# Engineering an antibody Fv against dihydroneopterin aldolase

The target was 7,8-dihydroneopterin aldolase from Bacteroidota.

Target sequence: MLTVHLEDLVFHAHHGVYSGESAVGNSFQVSLSVSYDEENIKLNDLQNVINYEELYNIVKKRMAIPMPLLEEVAESIIRKIRHEYAKIKKVSITILKLNAPIEGIHGKVGITLTKKFD

Starting Fv, numbered sequentially along each chain: VH: QVQLVQSGAEVRKPGASVTVSCKTSGYIYKFDGFVWVRQAPGQGLEWMGVIFLLYGYTYFAQKFKGRVTLTRDTSTSTVFMELSSLRSDDTAIYYCARTSLIVDDDDEVTIDEFWGQGTLVTVSS VL: DIVMTQSPLSLPVTPGEAASISCRSSQSVQFSEEYSLLDWYLQKPGQSPQLLIYLASNRHTGVPHRFSGSGSGTEFTLKISRVEAEDVGVYYCMQSLGEPTFGQGTKVEIK

Predicted structure:
Amino acid sequence: MLTVHLEDLVFHAHHGVYSGESAVGNSFQVSLSVSYDEENIKLNDLQNVINYEELYNIVKKRMAIPMPLLEEVAESIIRKIRHEYAKIKKVSITILKLNAPIEGIHGKVGITLTKKFD
Amino acid sequence: QVQLVQSGAEVRKPGASVTVSCKTSGYIYKFDGFVWVRQAPGQGLEWMGVIFLLYGYTYFAQKFKGRVTLTRDTSTSTVFMELSSLRSDDTAIYYCARTSLIVDDDDEVTIDEFWGQGTLVTVSS
Amino acid sequence: DIVMTQSPLSLPVTPGEAASISCRSSQSVQFSEEYSLLDWYLQKPGQSPQLLIYLASNRHTGVPHRFSGSGSGTEFTLKISRVEAEDVGVYYCMQSLGEPTFGQGTKVEIK
């Protein structure tokens, strides 16, 4: 089982339910892990190797388009990764809103979505 | 396939409350939201608020905050909009709309795709 | 609040002529270098609103190609290349980058 990690990626984006902050946007931190069975990959076909640059581009592209709910952003990213890499066994993504304007909260708030595949 | 059917016309006096229901049929996506928009006679559209099916998250336009309540009943696939402390200028047709996710190549965007038939609420003394 | 201003508010047209509707926002509704959260709706007489254009320029499924949207930032245009009788109604722009707001509407009529 091989896991590819993208850790602590930072994006400026306009996710969140309609508010003055949504119009200005916020900073988001994204961490992604993708796991697959390396024994099922033919070494003479590099197109079957999961490319962390392609994973980064999937995350970047999705983070650029506003959505009201971070859970939906996470679901969308996992769905796209599964579509591009049918052989994955597990995907986990964490999306954290940096400097959330919540009374009494100092730090990062957000969600983690994990999906397993047969 | 997707249809939104709203409750019938209502007449109320100033100071009362009204509840409009919006029942959806067809496939429901777990991240769908239900938007409420009103239109006073001879006037344009005015966005009021949204309720999302996931956790019942709600957001209200500042103009209506404190007077509008949005709720959902997942067992009947129905959302409810209650407007309280009614005034004569609340006379309008009230629409519900359901969000949809549009996938265009690699782009995904949320739009207000499906609309109910509208519900006339008349506030008069 | 982001105020959306449409012009003209009334637009009588002869069938087969082109029509152009302007929408201006009080502040930018652009969320990236390429995209604005600006939608166009048509409300035909006695009907509910229906989506025509999303992200300023993308036609919704089933919308005829005679409808086209353009613009970015604060200035947007909806064009109908050849107006047909079924195009009569009130056209609204709407932004959803902030708290959603509609323009005043543009009533298109056959003269």

All structures were modelled, and each gain, loss or retention of binding was computed rather than measured.

## Variant 1

Mutating VH phenylalanine 31 to arginine, tyrosine 59 to histidine and leucine 101 to phenylalanine was predicted to be severely damaging. VH Phe31 had rested against the target's helical Glu71, Glu72 and Glu75, and VH Tyr59 against its Val17, while VH Leu101 only grazed the surface. Arginine might seem suited to glutamates, but no reliable complex emerged to show which mutation was responsible.

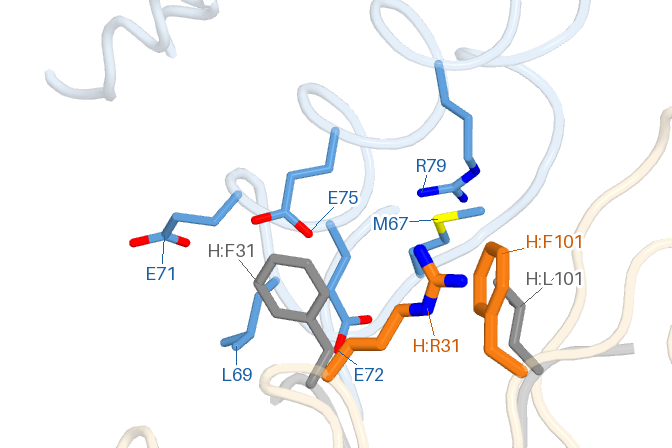
VH phenylalanine 31 to arginine and leucine 101 to phenylalanine, with old side chains gray, new ones orange, and target residues including Glu72 and Arg79 blue. These views use one predicted model apiece and draw its polar contacts as dashes; the text follows the consensus of the predictions, so the two can differ.

## Variant 2

With VH tyrosine 55 to arginine, VH aspartate 106 to tyrosine and VL proline 100 to phenylalanine, computed binding fell steeply. VH Asp106 had formed salt bridges with target Lys61 and Lys80, which neutral tyrosine cannot do, and VL Pro100 had touched target Tyr18. Either loss may have mattered, but the variant could not be placed with confidence.

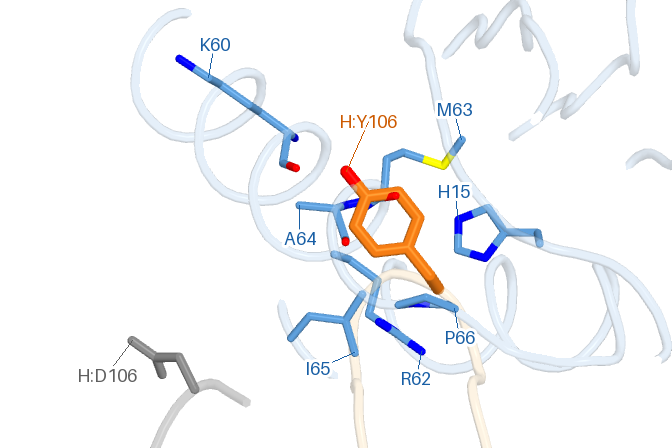
VH aspartate 106 to tyrosine, overlaid on the earlier pose near target Arg62 and Ile65.

## Variant 3

Changing VH lysine 30 to tyrosine, tyrosine 55 to serine and tyrosine 57 to tryptophan was expected to give a much weaker binder. The original tyrosines had only brushed the target, whereas VH Lys30 paired with its Glu75. Removing that charge was a plausible cause, although no dependable structure was available to check.

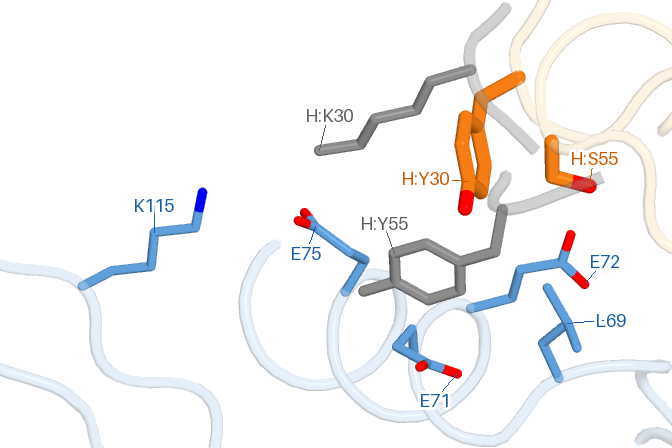
VH lysine 30 to tyrosine and tyrosine 55 to serine, near target Glu71 and Glu75.

## Variant 4

Together, VH phenylalanine 52 to tyrosine, VL serine 36 to threonine and VL leucine 37 to valine were predicted to be advantageous. VH Tyr52 still met target Val17, Pro68 and Leu69, VL Val37 still met target Pro66, and VL position 36 remained without a steady contact.

The differences lay elsewhere, including a new hydrogen bond from VL Ser32 to the target's Ala64 backbone and packing of VL Phe31 against its His15, at the cost of some CDR-H3 packing. CDR-L1 may have settled more favorably. All three mutations were carried forward as the current lead.

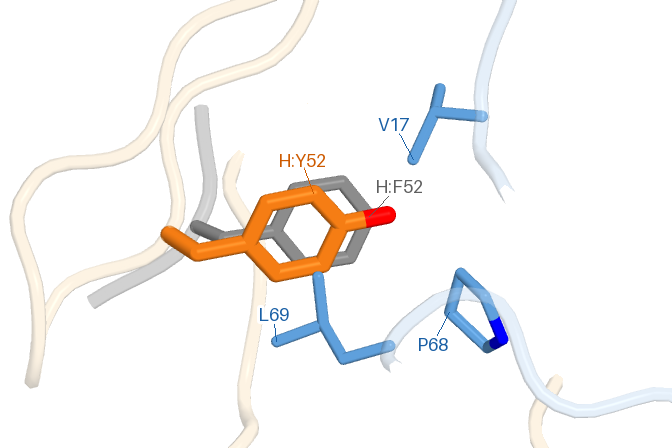
VH phenylalanine 52 to tyrosine, beside target Val17, Pro68 and Leu69.

## Variant 5

The single mutation of VH glutamate 113 to glycine raised computed binding and was kept. Neither residue at this CDR-H3 position steadily touched the target, but the pose shifted. VH Val103 came against target Arg62 and Ile65, and the VH Asp104 backbone hydrogen-bonded to that arginine, while VH Asp106 lost its salt bridge to target Lys80. Glycine's flexibility, or the removal of a charge, may have let the loop reseat.

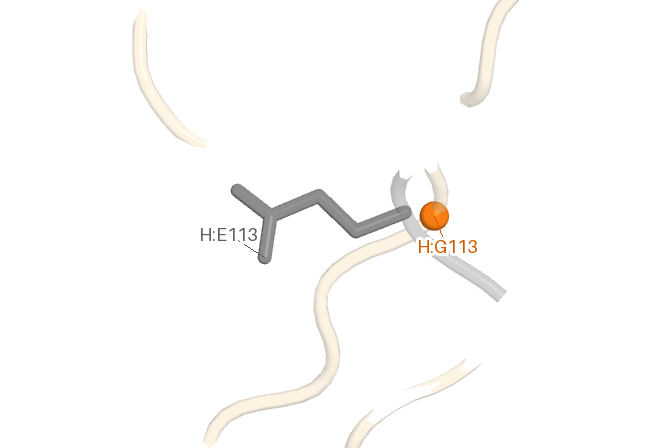
VH glutamate 113 to glycine, with no target residue near enough to draw.

## Variant 6

VH phenylalanine 31 to valine, VH tyrosine 52 to phenylalanine and VL leucine 97 to tyrosine made binding far less likely, by the model. Where the VH Phe31 ring had spanned three target glutamates, valine reached only Glu72, and neighboring VH Lys30 lost its salt bridge. VL Tyr97 traded target His14 for Ala23. Since VH position 52 kept its contacts, the other two mutations were likelier causes.

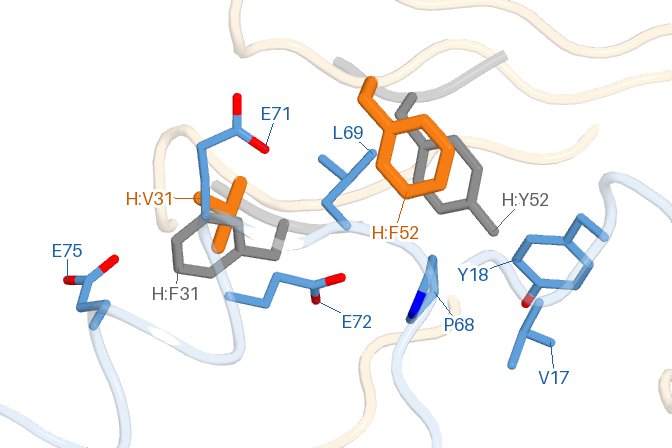
VH tyrosine 52 to phenylalanine and phenylalanine 31 to valine, near target Leu69 and Glu72.

## Variant 7

The combination of VH valine 103 to asparagine, VH aspartate 105 to tyrosine and VL leucine 97 to serine was expected to hurt badly. VH Val103 had nestled against target Arg62, Ile65 and Met67, VH Asp105 had hydrogen-bonded to target Lys80 and His83, and VL Leu97 had touched target His14. Making two hydrophobic contacts polar could explain the decline, but the new pose was unreliable.

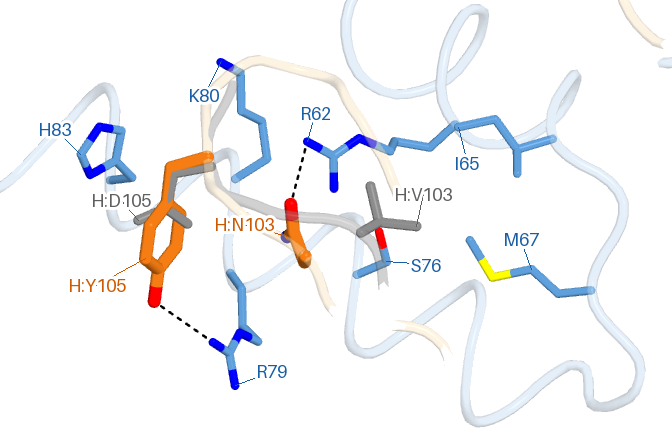
VH aspartate 105 to tyrosine and valine 103 to asparagine, near target Ile65 and His83.

## Variant 8

On its own, VL leucine 97 to threonine lowered computed binding. This CDR-L3 residue lost its packing against target His14 and merely skimmed Val17 and Ser22. New contacts from VH Leu54 did not compensate, suggesting that leucine's longer, nonpolar side chain fitted the histidine better.

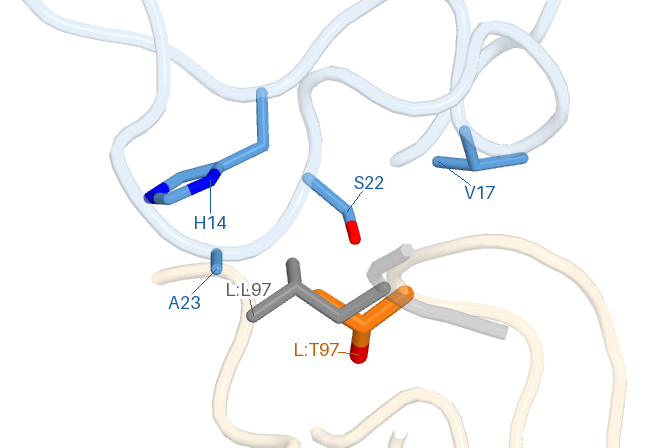
VL leucine 97 to threonine, near target His14, Val17 and Ser22.

## Variant 9

Mutating VL phenylalanine 31 to histidine, tyrosine 35 to phenylalanine and leucine 97 to phenylalanine was predicted to be damaging. VL Phe31 had bridged two target segments, one bearing His14, His15 and Val17, the other Ala64 to Pro66. The smaller, more polar histidine retained only His14 and Pro66. VL Phe35 preserved its packing, but VL Phe97 moved from target His14 to Ala23, and VL Ser32 lost its hydrogen bond.

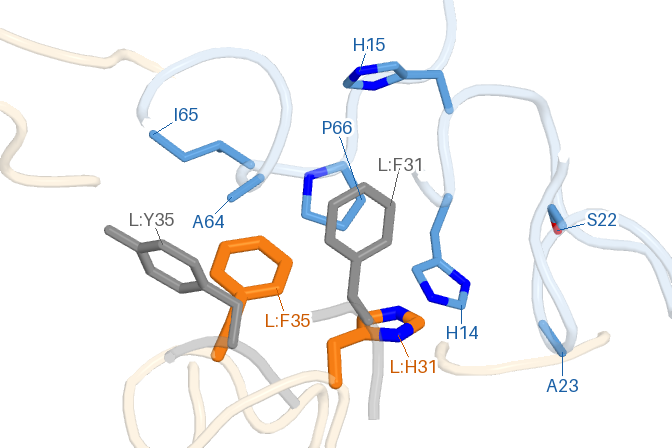
VL phenylalanine 31 to histidine and tyrosine 35 to phenylalanine, near target His14, Ile65 and Pro66.

## Variant 10

VH glycine 33 to alanine, aspartate 105 to histidine and isoleucine 111 to valine gave what was expected to be a stronger binder, which became the current lead. VH His105 kept the backbone hydrogen bond to target Lys80 and the packing against His83, but lost aspartate's hydrogen bond to that histidine. Neither of the other new residues made a steady contact.

Farther away, VL Glu34 replaced VH Asp107 as the salt-bridge partner of target Lys61, and the VL Leu97 backbone bonded to target Ser22. The benefit may have been indirect, and could not be assigned to one mutation.

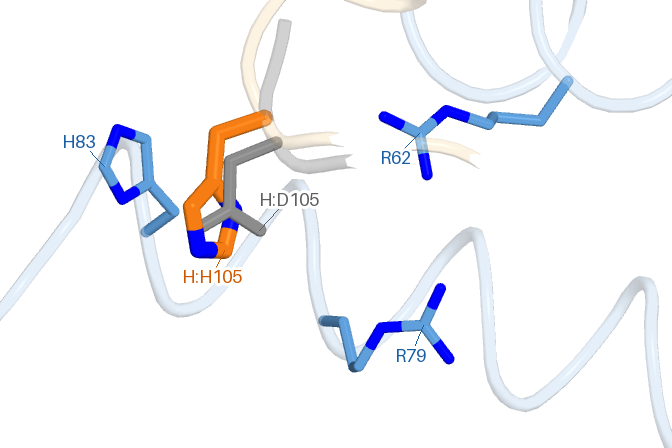
VH aspartate 105 to histidine, near target Arg62, Arg79 and His83.

## Variant 11

Changing VL tyrosine 35 to glutamate sent computed binding sharply down. The ring had covered target Ala64, Ile65 and Pro66, which glutamate scarcely reached, and salt bridges to target Lys61 and Lys80 also disappeared. A carboxylate is costly to strip of water and probably suited this nonpolar patch poorly.

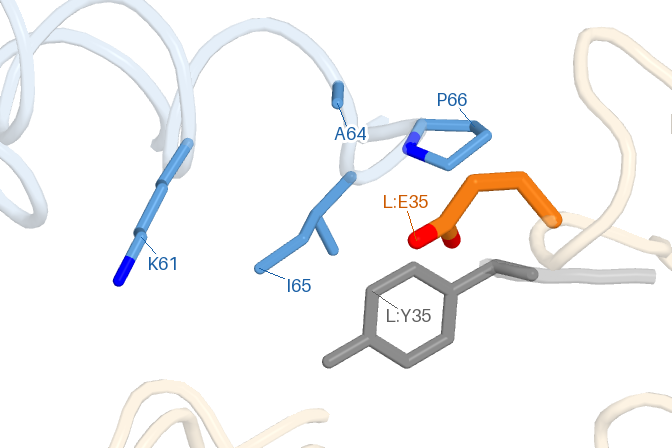
VL tyrosine 35 to glutamate, near target Lys61, Ala64, Ile65 and Pro66.

## Variant 12

VH tyrosine 52 to phenylalanine, threonine 58 to isoleucine and histidine 105 to aspartate were predicted to be tolerated, with no clear gain, so the current lead stood. VH Phe52 added target Pro68 to its contacts, VH Asp105 regained the hydrogen bond to target His83, and VH Ile58 made no lasting contact. The two reversions suggested that neither the tyrosine hydroxyl nor the histidine was essential to the earlier gains.

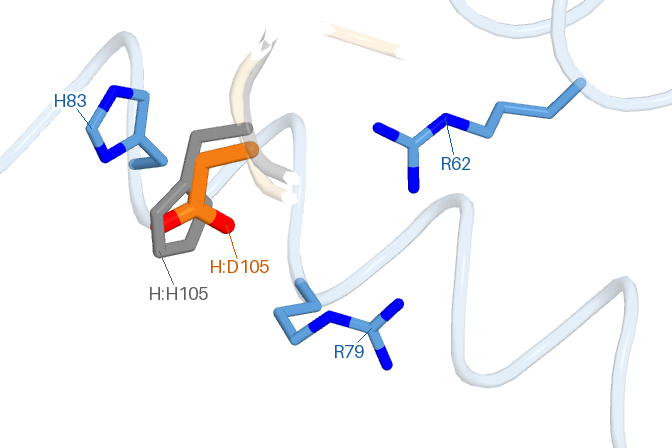
VH histidine 105 to aspartate, near target Arg62, Arg79 and His83.

## Variant 13

With VH phenylalanine 31 to leucine, tyrosine 52 to aspartate and tyrosine 59 to asparagine, the Fv was expected to be a far weaker binder. VH Leu31 no longer reached target Glu75, and VH Asp52 lost target Val17 while placing a charge against Leu69. VH Tyr59 had lain along target Val17 to Ser19 and bonded to the Tyr18 backbone, whereas asparagine offered only a bond to the Ser19 backbone. Lost aromatic surface was the likely common thread.

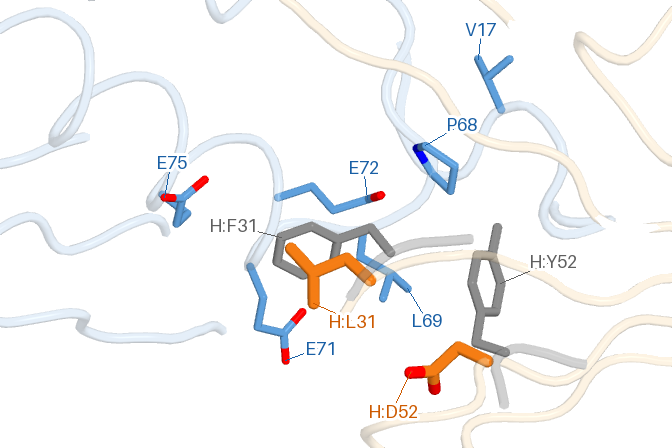
VH phenylalanine 31 to leucine and tyrosine 52 to aspartate, near target Val17, Leu69 and Glu75.

## Variant 14

VH tyrosine 29 to aspartate, VH tyrosine 57 to isoleucine and VL leucine 97 to valine were expected to hurt. VH Tyr29 had been marginal to the interface. VH Ile57 still touched target Leu69 but, lacking the ring and hydroxyl, neither packed against nor bonded to Glu71. VL Val97 kept target His14 while losing contact with Ser22 and Ala23.

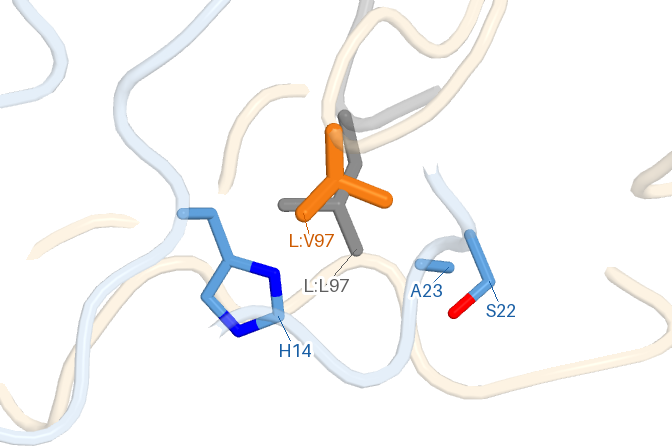
VL leucine 97 to valine, near target His14, Ser22 and Ala23.

## Variant 15

After mutation of VH histidine 105 to aspartate, VL phenylalanine 31 to tyrosine and VL tyrosine 35 to isoleucine, computed binding went down. VH position 105 kept its contacts. VL Tyr31 exchanged packing against target His15 for a hydrogen bond, and VL Ile35 lost target Ala64, so thinner CDR-L1 packing seemed the likelier explanation.

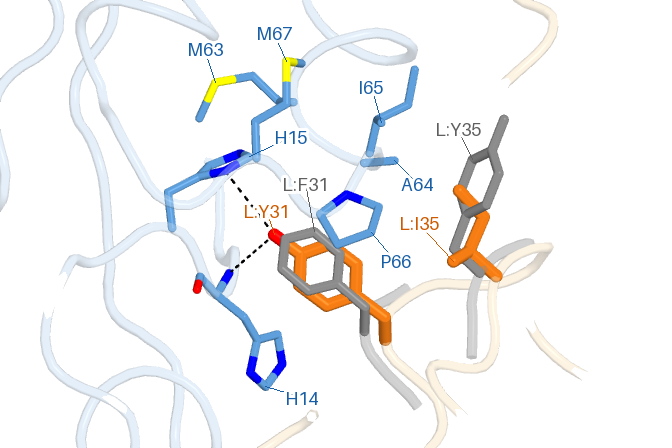
VL phenylalanine 31 to tyrosine and tyrosine 35 to isoleucine, near target His15, Ala64 and Pro66.

## Variant 16

VL serine 96 to tryptophan left computed binding about level and was not retained. The larger side chain touched target Pro66 instead of Tyr18, while target Lys61 switched its salt bridge from VL Glu34 to VH Asp107. These exchanges apparently balanced.

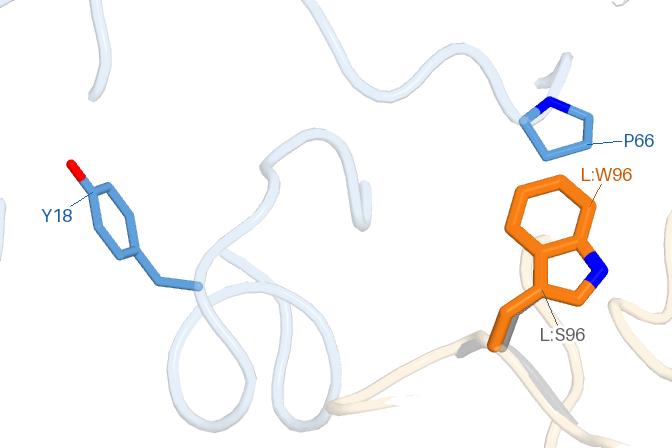
VL serine 96 to tryptophan, near target Tyr18 and Pro66.

## Variant 17

Combining VH aspartate 107 to glutamate, VL phenylalanine 31 to arginine and VL leucine 97 to tryptophan was predicted to be highly damaging. VH Glu107 lost the salt bridge to target Lys80. VL Arg31 gained hydrogen bonds but gave up target His15, Ala64 and Ile65, and VL Trp97 retained only packing against target Ala23. The new polar contacts apparently could not repay these losses.

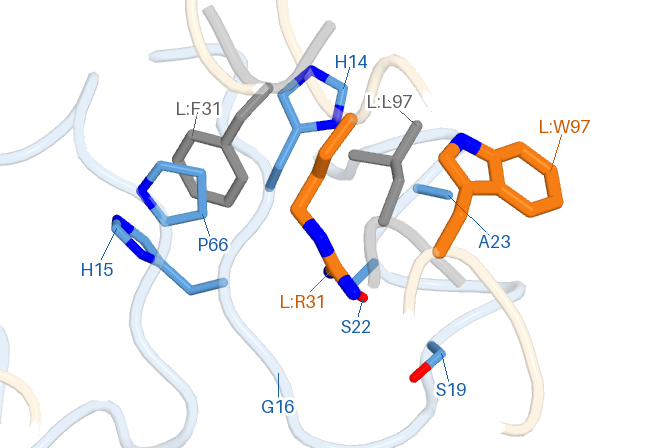
VL phenylalanine 31 to arginine and leucine 97 to tryptophan, near target His14, Ser22 and Pro66.

## What the predictions favor

Variant 10 was the best design, predicted to bind far better than the start, with a confidently modelled interface. It carried VH Ala33, Tyr52, His105, Val111 and Gly113, plus VL Thr36 and Val37.

Final sequence: VH: QVQLVQSGAEVRKPGASVTVSCKTSGYIYKFDAFVWVRQAPGQGLEWMGVIYLLYGYTYFAQKFKGRVTLTRDTSTSTVFMELSSLRSDDTAIYYCARTSLIVDHDDEVTVDGFWGQGTLVTVSS VL: DIVMTQSPLSLPVTPGEAASISCRSSQSVQFSEEYTVLDWYLQKPGQSPQLLIYLASNRHTGVPHRFSGSGSGTEFTLKISRVEAEDVGVYYCMQSLGEPTFGQGTKVEIK

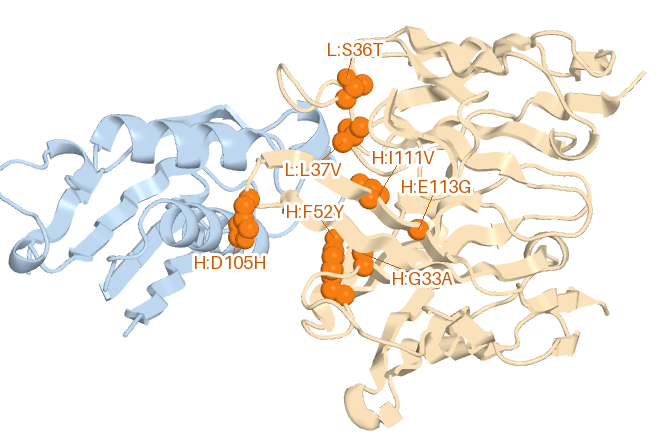
The final complex, with the target pale blue, the binder pale orange and mutated side chains as orange spheres.

The predictions favored broad aromatic contacts: VL Phe31 and Tyr35 over the target's nonpolar Ala64 to Pro66, VH Phe31 across its glutamate-rich helix, and VH rings at 52, 57 and 59 against the loops bearing its Val17 and Leu69. At VL 97 they favored leucine, since every variant with a replacement, larger or smaller, fared worse.

The preferred designs also kept nonpolar VH Val103 against target Ile65, along with complementary charges: VH Lys30 opposite target Glu75, and VH Asp107 and VL Glu34 facing the target's basic Lys61, Arg62 and Lys80. Gains came with these contact residues intact, one from glycine at VH 113 alone.

The models disfavored shrinking the contact rings, introducing charge against nonpolar patches and removing salt-bridge partners. Among the losses, only those at VL 35 and 97 were isolated by single mutations, so the other cautions remained inferences from combined changes.